Q: What surface does this binder cover on its target, a VOC domain-containing protein from Bacteroidota?

The target sequence: MRKIEHIGIAVKNLETSNQLFEKLLGTPAYKMEEVASEGVKTSFFMNGPNKIELLEATNPDSPIAKFLEKKGEGIHHIAFDVEDIVSEIARLKEEGFTVLNETPKKGADNKLVAFLHPKGTNGVLVELCQEIRE

The starting binder, a 76-residue minibinder: GEDDEDEEAEEELEELMIAFMFMFRPFMRYFEQKLEKLLESGEGDDEKVEKLLEEMEQEMQEIYQEFLEKMEEYQQ

A: It covers a largely hydrophobic patch of strands, bordered by short helices and loops rich in lysines and acidic residues. The binder's first helix makes most of the contacts, and its second touches one edge. All structures and outcomes here are computed predictions, not measurements. Each round edits the best binder so far, called the parent.

Q: Take glutamate 12 to glycine and glutamate 15 to tyrosine. The glutamates form salt bridges with target Lys119 and Lys71, respectively. Is this an upgrade?

A: No, a predicted downgrade, so the parent stays. The variant cannot be placed reliably on the target. Removing two charge partners may matter, and glycine tends to loosen helices.

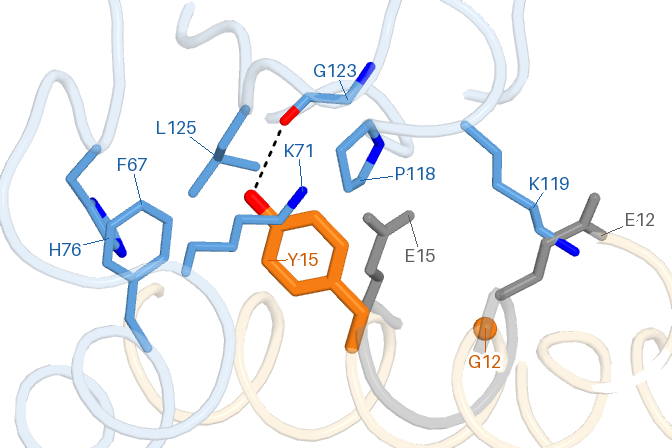
Glutamate 12 to glycine and glutamate 15 to tyrosine near target Lys71 and Lys119, with old side chains gray, new ones orange and target residues blue. In every panel, a dashed line is a polar contact in that particular model; some don't hold up in repeat predictions, and the text doesn't count them.

Q: How would glutamate 15 to arginine, arginine 25 to serine, proline 26 to asparagine and glutamate 59 to tryptophan change the interaction? Binder Arg25 bonds with target Thr42 and Glu53, and binder Pro26 meets target Ala108 and Phe115.

A: They would weaken it, by prediction. Binder Arg15 faces the like charge of target Lys71, and binder Ser25 loses both polar links. These costs may outweigh the tryptophan's new packing against target Lys105 and Lys106.

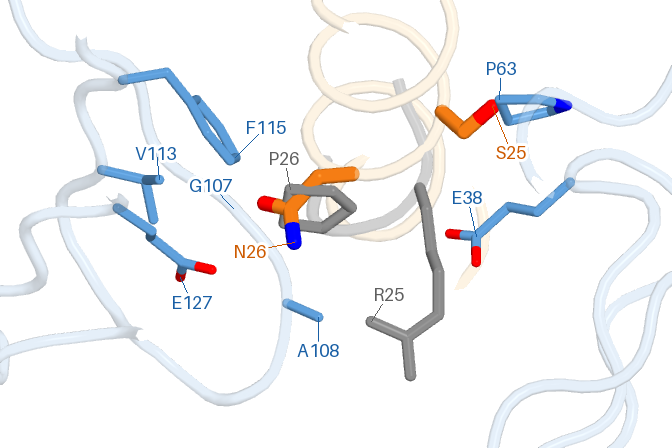
Arginine 25 to serine and proline 26 to asparagine near target Glu38, Ala108 and Phe115.

Q: State how glutamate 15 to methionine, glutamate 59 to methionine and glutamate 66 to arginine alter the interaction. Binder Glu59 only grazes target Lys105 and Lys106, while binder Glu66 rests on target Asn101.

A: The predicted interaction is greatly diminished, with no dependable bound arrangement. Stripping three acids from beside a lysine-rich border could be responsible.

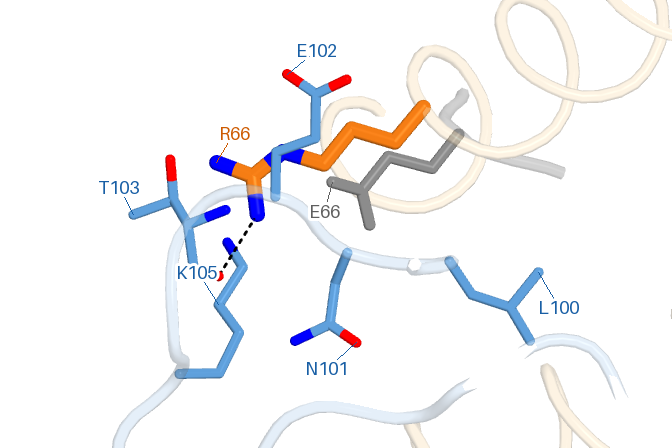
Glutamate 66 to arginine near target Asn101 and Lys105.

Q: Is glutamate 59 to aspartate with lysine 70 to methionine worth pursuing? That lysine lies against target Leu100 and pairs with target Glu102.

A: Not for binding, which is predicted to be about unchanged, so neither edit is kept. The aspartate pairs with target Lys105 and the methionine still covers target Leu100, so gains may offset the lost salt bridges.

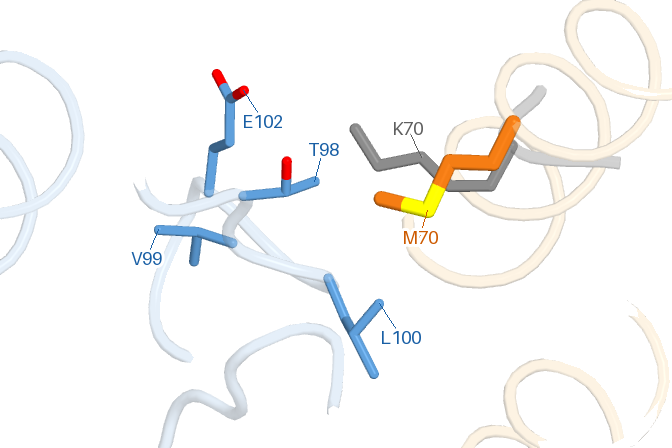
Lysine 70 to methionine near target Leu100 and Glu102.

Q: Would a variant with glutamate 15 to tryptophan, phenylalanine 24 to tyrosine and glutamine 33 to valine be predicted to bind less well than the parent? The phenylalanine touches target Glu38, and the glutamine hydrogen-bonds to target Asp109.

A: Yes, far less well in the prediction, and no clear complex emerges. Valine's side chain cannot hydrogen-bond, and position 15 again loses its acid, though neither cause is isolated.

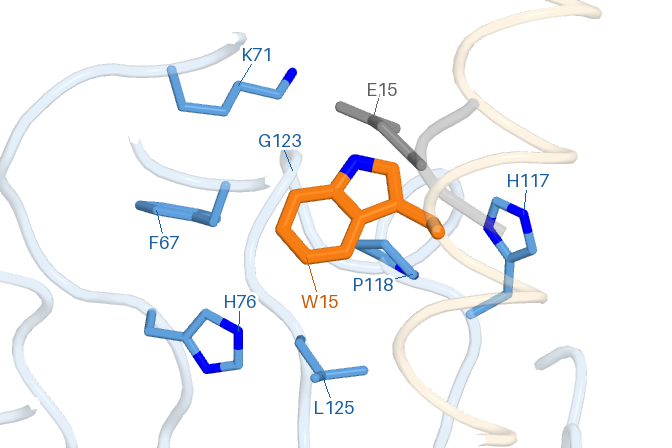
Glutamate 15 to tryptophan near target Phe67, Lys71 and Pro118.

Q: Is isoleucine 18 to methionine with proline 26 to glutamate an upgrade? The isoleucine touches target Pro63 and Lys66, and the proline shares a backbone hydrogen bond with target Ala108.

A: Yes, a predicted upgrade, and it becomes the parent. The methionine stays against target Lys66. The glutamate reaches target Gly107 and Val113 and bonds to the target's Ala108 backbone, despite nearby target Glu127. Removing a mid-helix proline may also steady the binder.

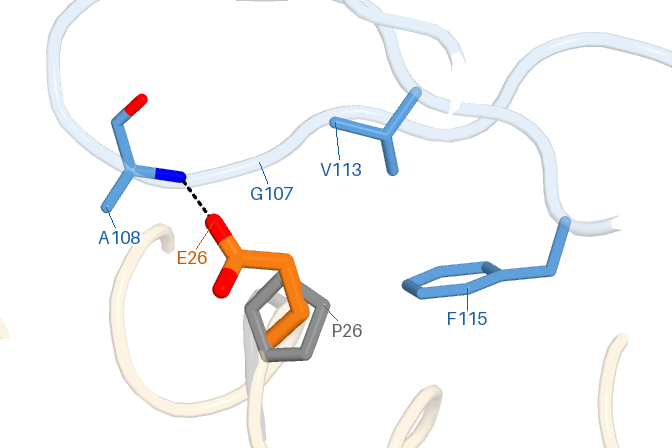
Proline 26 to glutamate near target Gly107, Ala108 and Val113.

Q: How would glutamate 55 to tyrosine and glutamate 59 to aspartate change the interaction? These glutamates now pair with target Lys106 and Lys105, respectively.

A: They would be expected to weaken it. The aspartate keeps its salt bridge, but the tyrosine finds no lasting partner. Binder Glu26 also loses its hydrogen bond to target Ala108, which may be the greater cost.

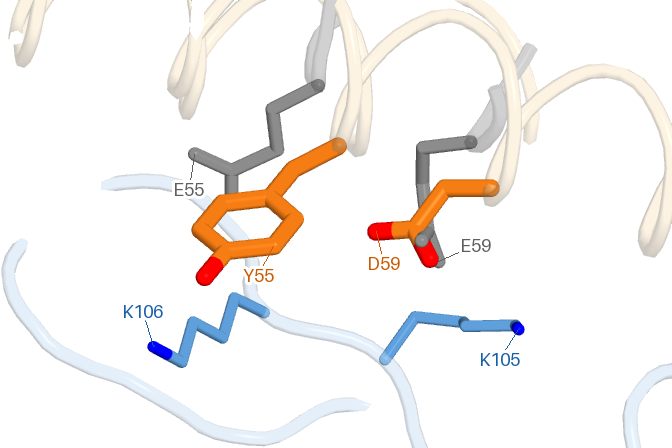
Glutamate 55 to tyrosine and glutamate 59 to aspartate near target Lys105 and Lys106.

Q: State the effect of leucine 16 to lysine, phenylalanine 22 to tyrosine, arginine 25 to asparagine and methionine 28 to leucine. Binder Phe22 nestles among target residues including Leu55, Ile64, His77, Phe115 and Leu125, while binder Leu16 touches target Leu100 and His117.

A: The modelled interaction is sharply diminished, and the binder's placement becomes uncertain. A hydroxyl may fit that pocket poorly, but the other edits could contribute.

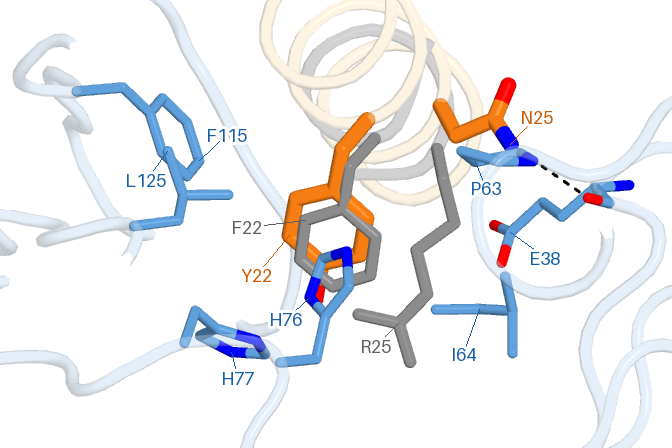
Phenylalanine 22 to tyrosine and arginine 25 to asparagine near target Glu38, His77 and Phe115.

Q: Is glutamate 12 to leucine with phenylalanine 27 to valine and glutamate 32 to glutamine worth pursuing? Binder Glu12 contacts target His117 and Lys119; the other two only skim the surface.

A: Yes, it is predicted to bind better, and all three edits carry forward. The leucine preserves the old contacts, the valine meets target Lys105, and the glutamine touches target Val35 and bonds to the target's Glu34 backbone. Firmer contacts at the margins plausibly help.

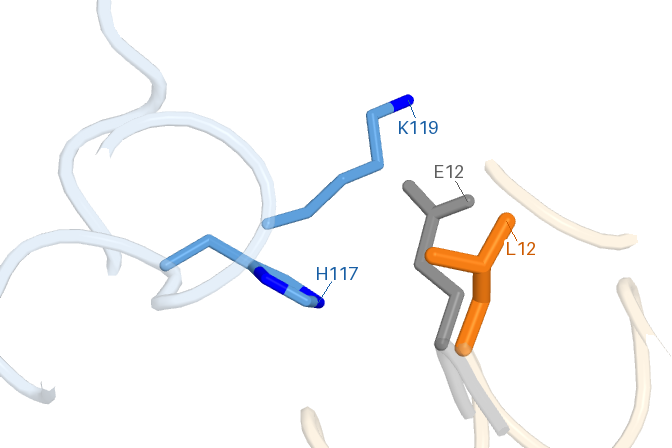
Glutamate 12 to leucine near target His117 and Lys119.

Q: Would a variant with leucine 16 to isoleucine, glutamate 26 to valine and methionine 60 to tyrosine be expected to bind less well? The leucine touches target His117, the glutamate bonds to target Ala108, and the methionine has no regular partner.

A: Yes, predicted binding is much poorer. The isoleucine keeps its contact and the tyrosine adds none. The valine touches target Val113 but loses the hydrogen bond, making it the likeliest culprit.

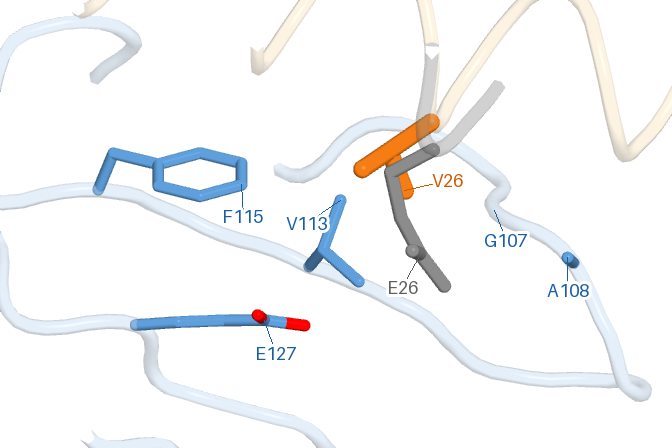
Glutamate 26 to valine near target Ala108, Val113 and Phe115.

Q: Are methionine 17 to glutamate, phenylalanine 24 to methionine and glutamate 66 to leucine an upgrade? Of these, only binder Glu66 is well engaged, with target Asn101 and Lys105.

A: Yes, a computed upgrade, and the new parent. The leucine stays on target Asn101 without the salt bridge, and binder Met18 gains target Phe67. Other polar links disappear too, so the contacts do not clearly explain the gain.

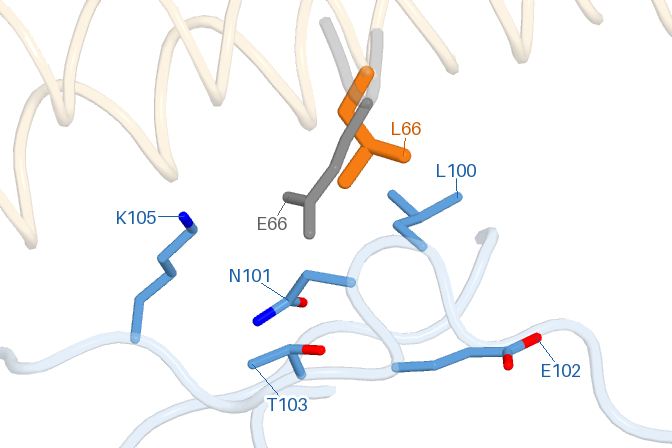
Glutamate 66 to leucine near target Asn101 and Lys105.

Q: How would methionine 18 to glutamate, methionine 21 to phenylalanine and glutamate 26 to leucine change the interaction? The methionines together cover target Pro63, Lys66 and Phe67, and the glutamate holds target Ala108.

A: They would weaken it greatly, as modelled. Binder Glu18 pairs with target Lys70, but the leucine bonds only through its backbone, and binder Phe22 loses target Leu55, Ile64 and Leu125. That suggests a poorly seated anchor.

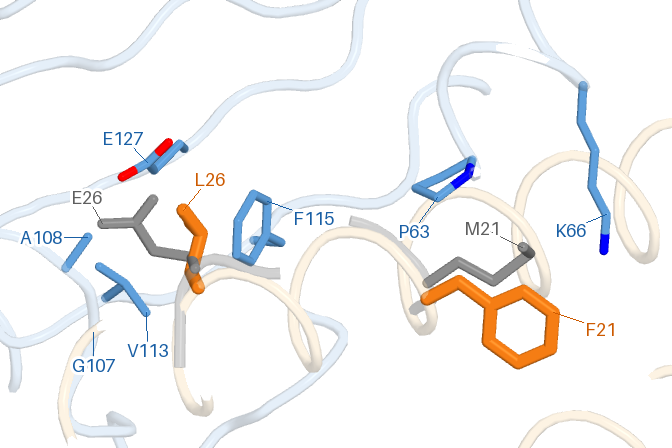
Glutamate 26 to leucine and methionine 21 to phenylalanine near target Pro63, Ala108 and Phe115.

Q: State what glutamate 15 to aspartate, phenylalanine 20 to methionine, lysine 70 to histidine and tyrosine 74 to isoleucine do. The glutamate pairs with target Lys71, the phenylalanine and lysine touch target Leu100, and the tyrosine meets target His117.

A: The predicted interaction is enhanced, and all four join the parent. The aspartate pairs with target Lys70 and touches target Pro118. The methionine and histidine stay on target Leu100, the histidine also bonding to its backbone, while the isoleucine loses contact. The new polar links may account for the gain.

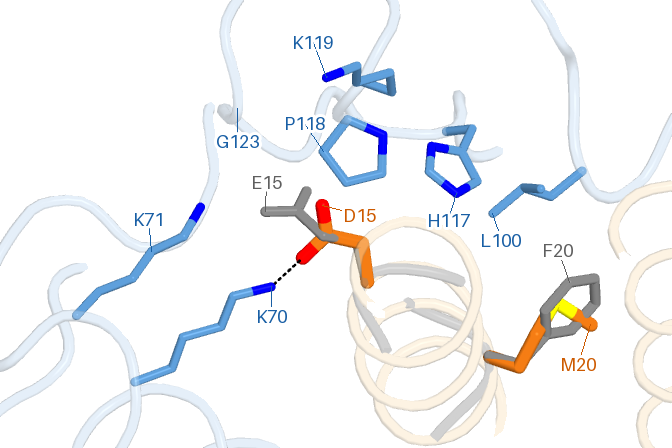
Glutamate 15 to aspartate and phenylalanine 20 to methionine near target Lys70, Leu100 and Pro118.

Q: Are glutamate 14 to aspartate, methionine 23 to glutamate, arginine 29 to proline and tyrosine 30 to lysine worth pursuing? On the target, the originals contact Lys70, Phe115, the acids Glu33 and Asp109, and Lys106, respectively.

A: No, predicted binding is far worse, with no trustworthy placement. Proline removes the arginine's salt bridges and probably distorts the helix, while glutamate puts charge beside a hydrophobic surface.

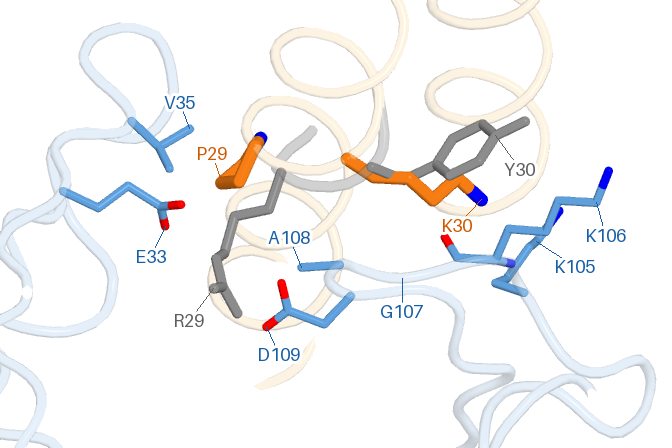
Arginine 29 to proline and tyrosine 30 to lysine, laid onto the parent's pose near target Glu33, Lys106 and Asp109.

Q: Would a variant with glutamate 26 to lysine, glycine 44 to asparagine and histidine 70 to lysine be predicted to bind less well? The glutamate sits near target Glu127, the glycine is in a loop off the interface, and the histidine bonds to target Leu100.

A: Yes, weaker binding is predicted. Binder Lys26 forms a salt bridge with target Glu127 but gives up target Gly107 and Val113. Local fit seems to count for more than matching charges here.

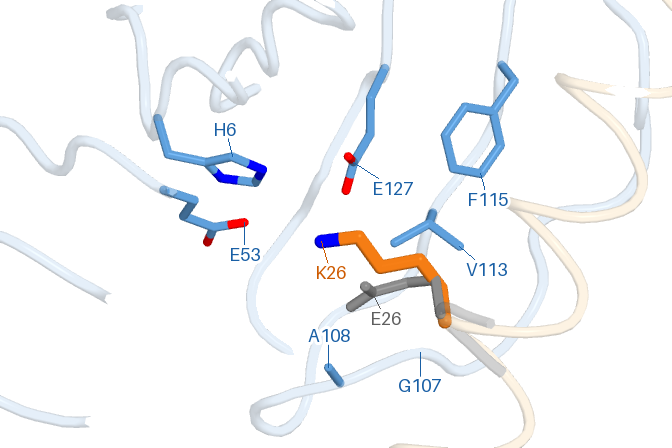
Glutamate 26 to lysine near target Gly107, Val113 and Glu127.

Q: Are glutamate 11 to aspartate, arginine 25 to tyrosine and serine 41 to aspartate an upgrade? The glutamate pairs with target Lys70, the arginine contacts target Val35, Glu38, Val40 and Thr42, and the serine is unengaged.

A: No, more of a predicted sidegrade, so the parent stays. Binder Asp11 keeps the salt bridge, and the tyrosine reproduces the arginine's packing and hydrogen bond to target Thr42. Position 25 apparently needs no positive charge.

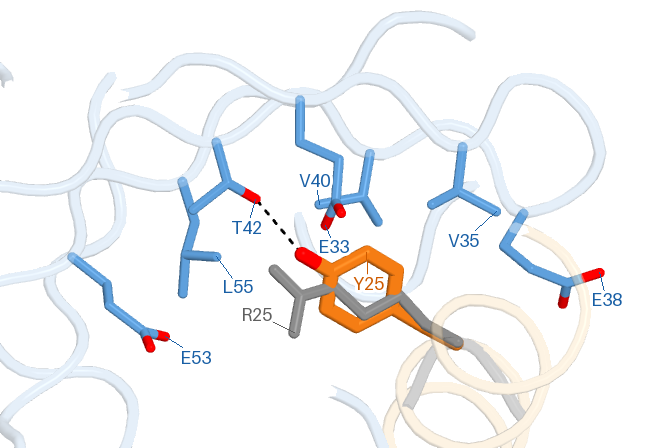
Arginine 25 to tyrosine near target Val35, Val40 and Thr42.

Q: How would methionine 71 to arginine and glutamine 75 to leucine change the interaction? Neither original consistently touches the target.

A: They likely wouldn't change it, by prediction, and are not kept. The replacements also stay clear, presumably leaving the interface undisturbed.

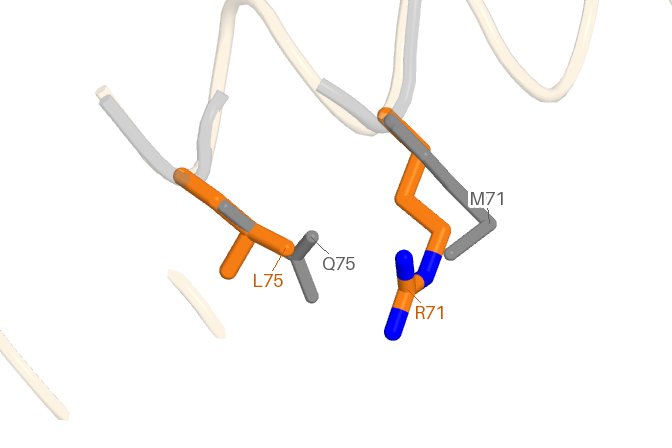
Methionine 71 to arginine and glutamine 75 to leucine, with no target residue close enough to draw.

Q: State how methionine 21 to isoleucine, phenylalanine 22 to aspartate, arginine 25 to lysine and isoleucine 63 to threonine alter the interaction. The methionine covers target Ser62, Pro63 and Lys66, the phenylalanine fills its pocket, the arginine holds target Thr42, and the isoleucine brushes target Lys105.

A: The computed interaction is greatly diminished. The aspartate bonds to target His77 but loses target Leu55 and Ile64 and lies near target Glu127. Burying that charge probably outweighs the lysine's new link to target Glu53 and the threonine's to target Lys105.

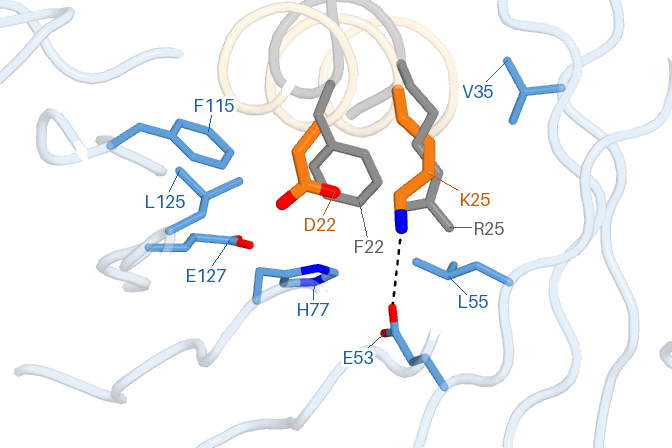
Phenylalanine 22 to aspartate and arginine 25 to lysine near target Glu53, His77 and Glu127.

Q: Which design comes out best?

A: The parent from round thirteen, which also carries the edits of rounds six, nine and eleven. It is predicted to bind far better than the start, with a confidently modelled interface.

Its sequence: GEDDEDEEAEELLEDLEMAMMFMMREVMRYFQQKLEKLLESGEGDDEKVEKLLEEMEQEMQEIYQLFLEHMEEIQQ

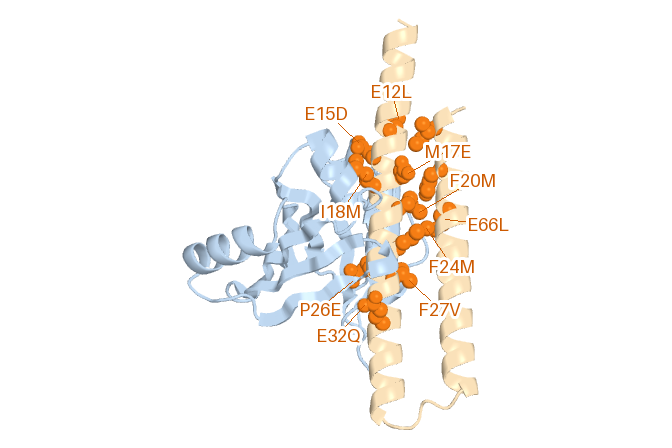
The whole final complex, with the target pale blue, the binder pale orange and side chains that differ from the start as orange spheres.

Q: What does this target want from a binder?

A: The predictions favor a hydrophobic center on the binder's first helix: Phe22 in the pocket, flanked by methionines 18, 21 and 23. Beside it they favor binder Glu26 bonding to the target's Ala108 backbone, arginine or tyrosine at 25 reaching target Thr42, and binder Arg29 and Gln33 engaging target Asp109. Binder acids at 11, 14, 15, 59 and 62 suit the bordering lysines, while binder Leu66 and His70 cover target Asn101 and Leu100.

Because edits come in groups, single-position preferences remain inferences. The predictions argue against putting charge at 22 or 23, losing the acid at 15, replacing glutamate at 26, and placing proline in the contact helix.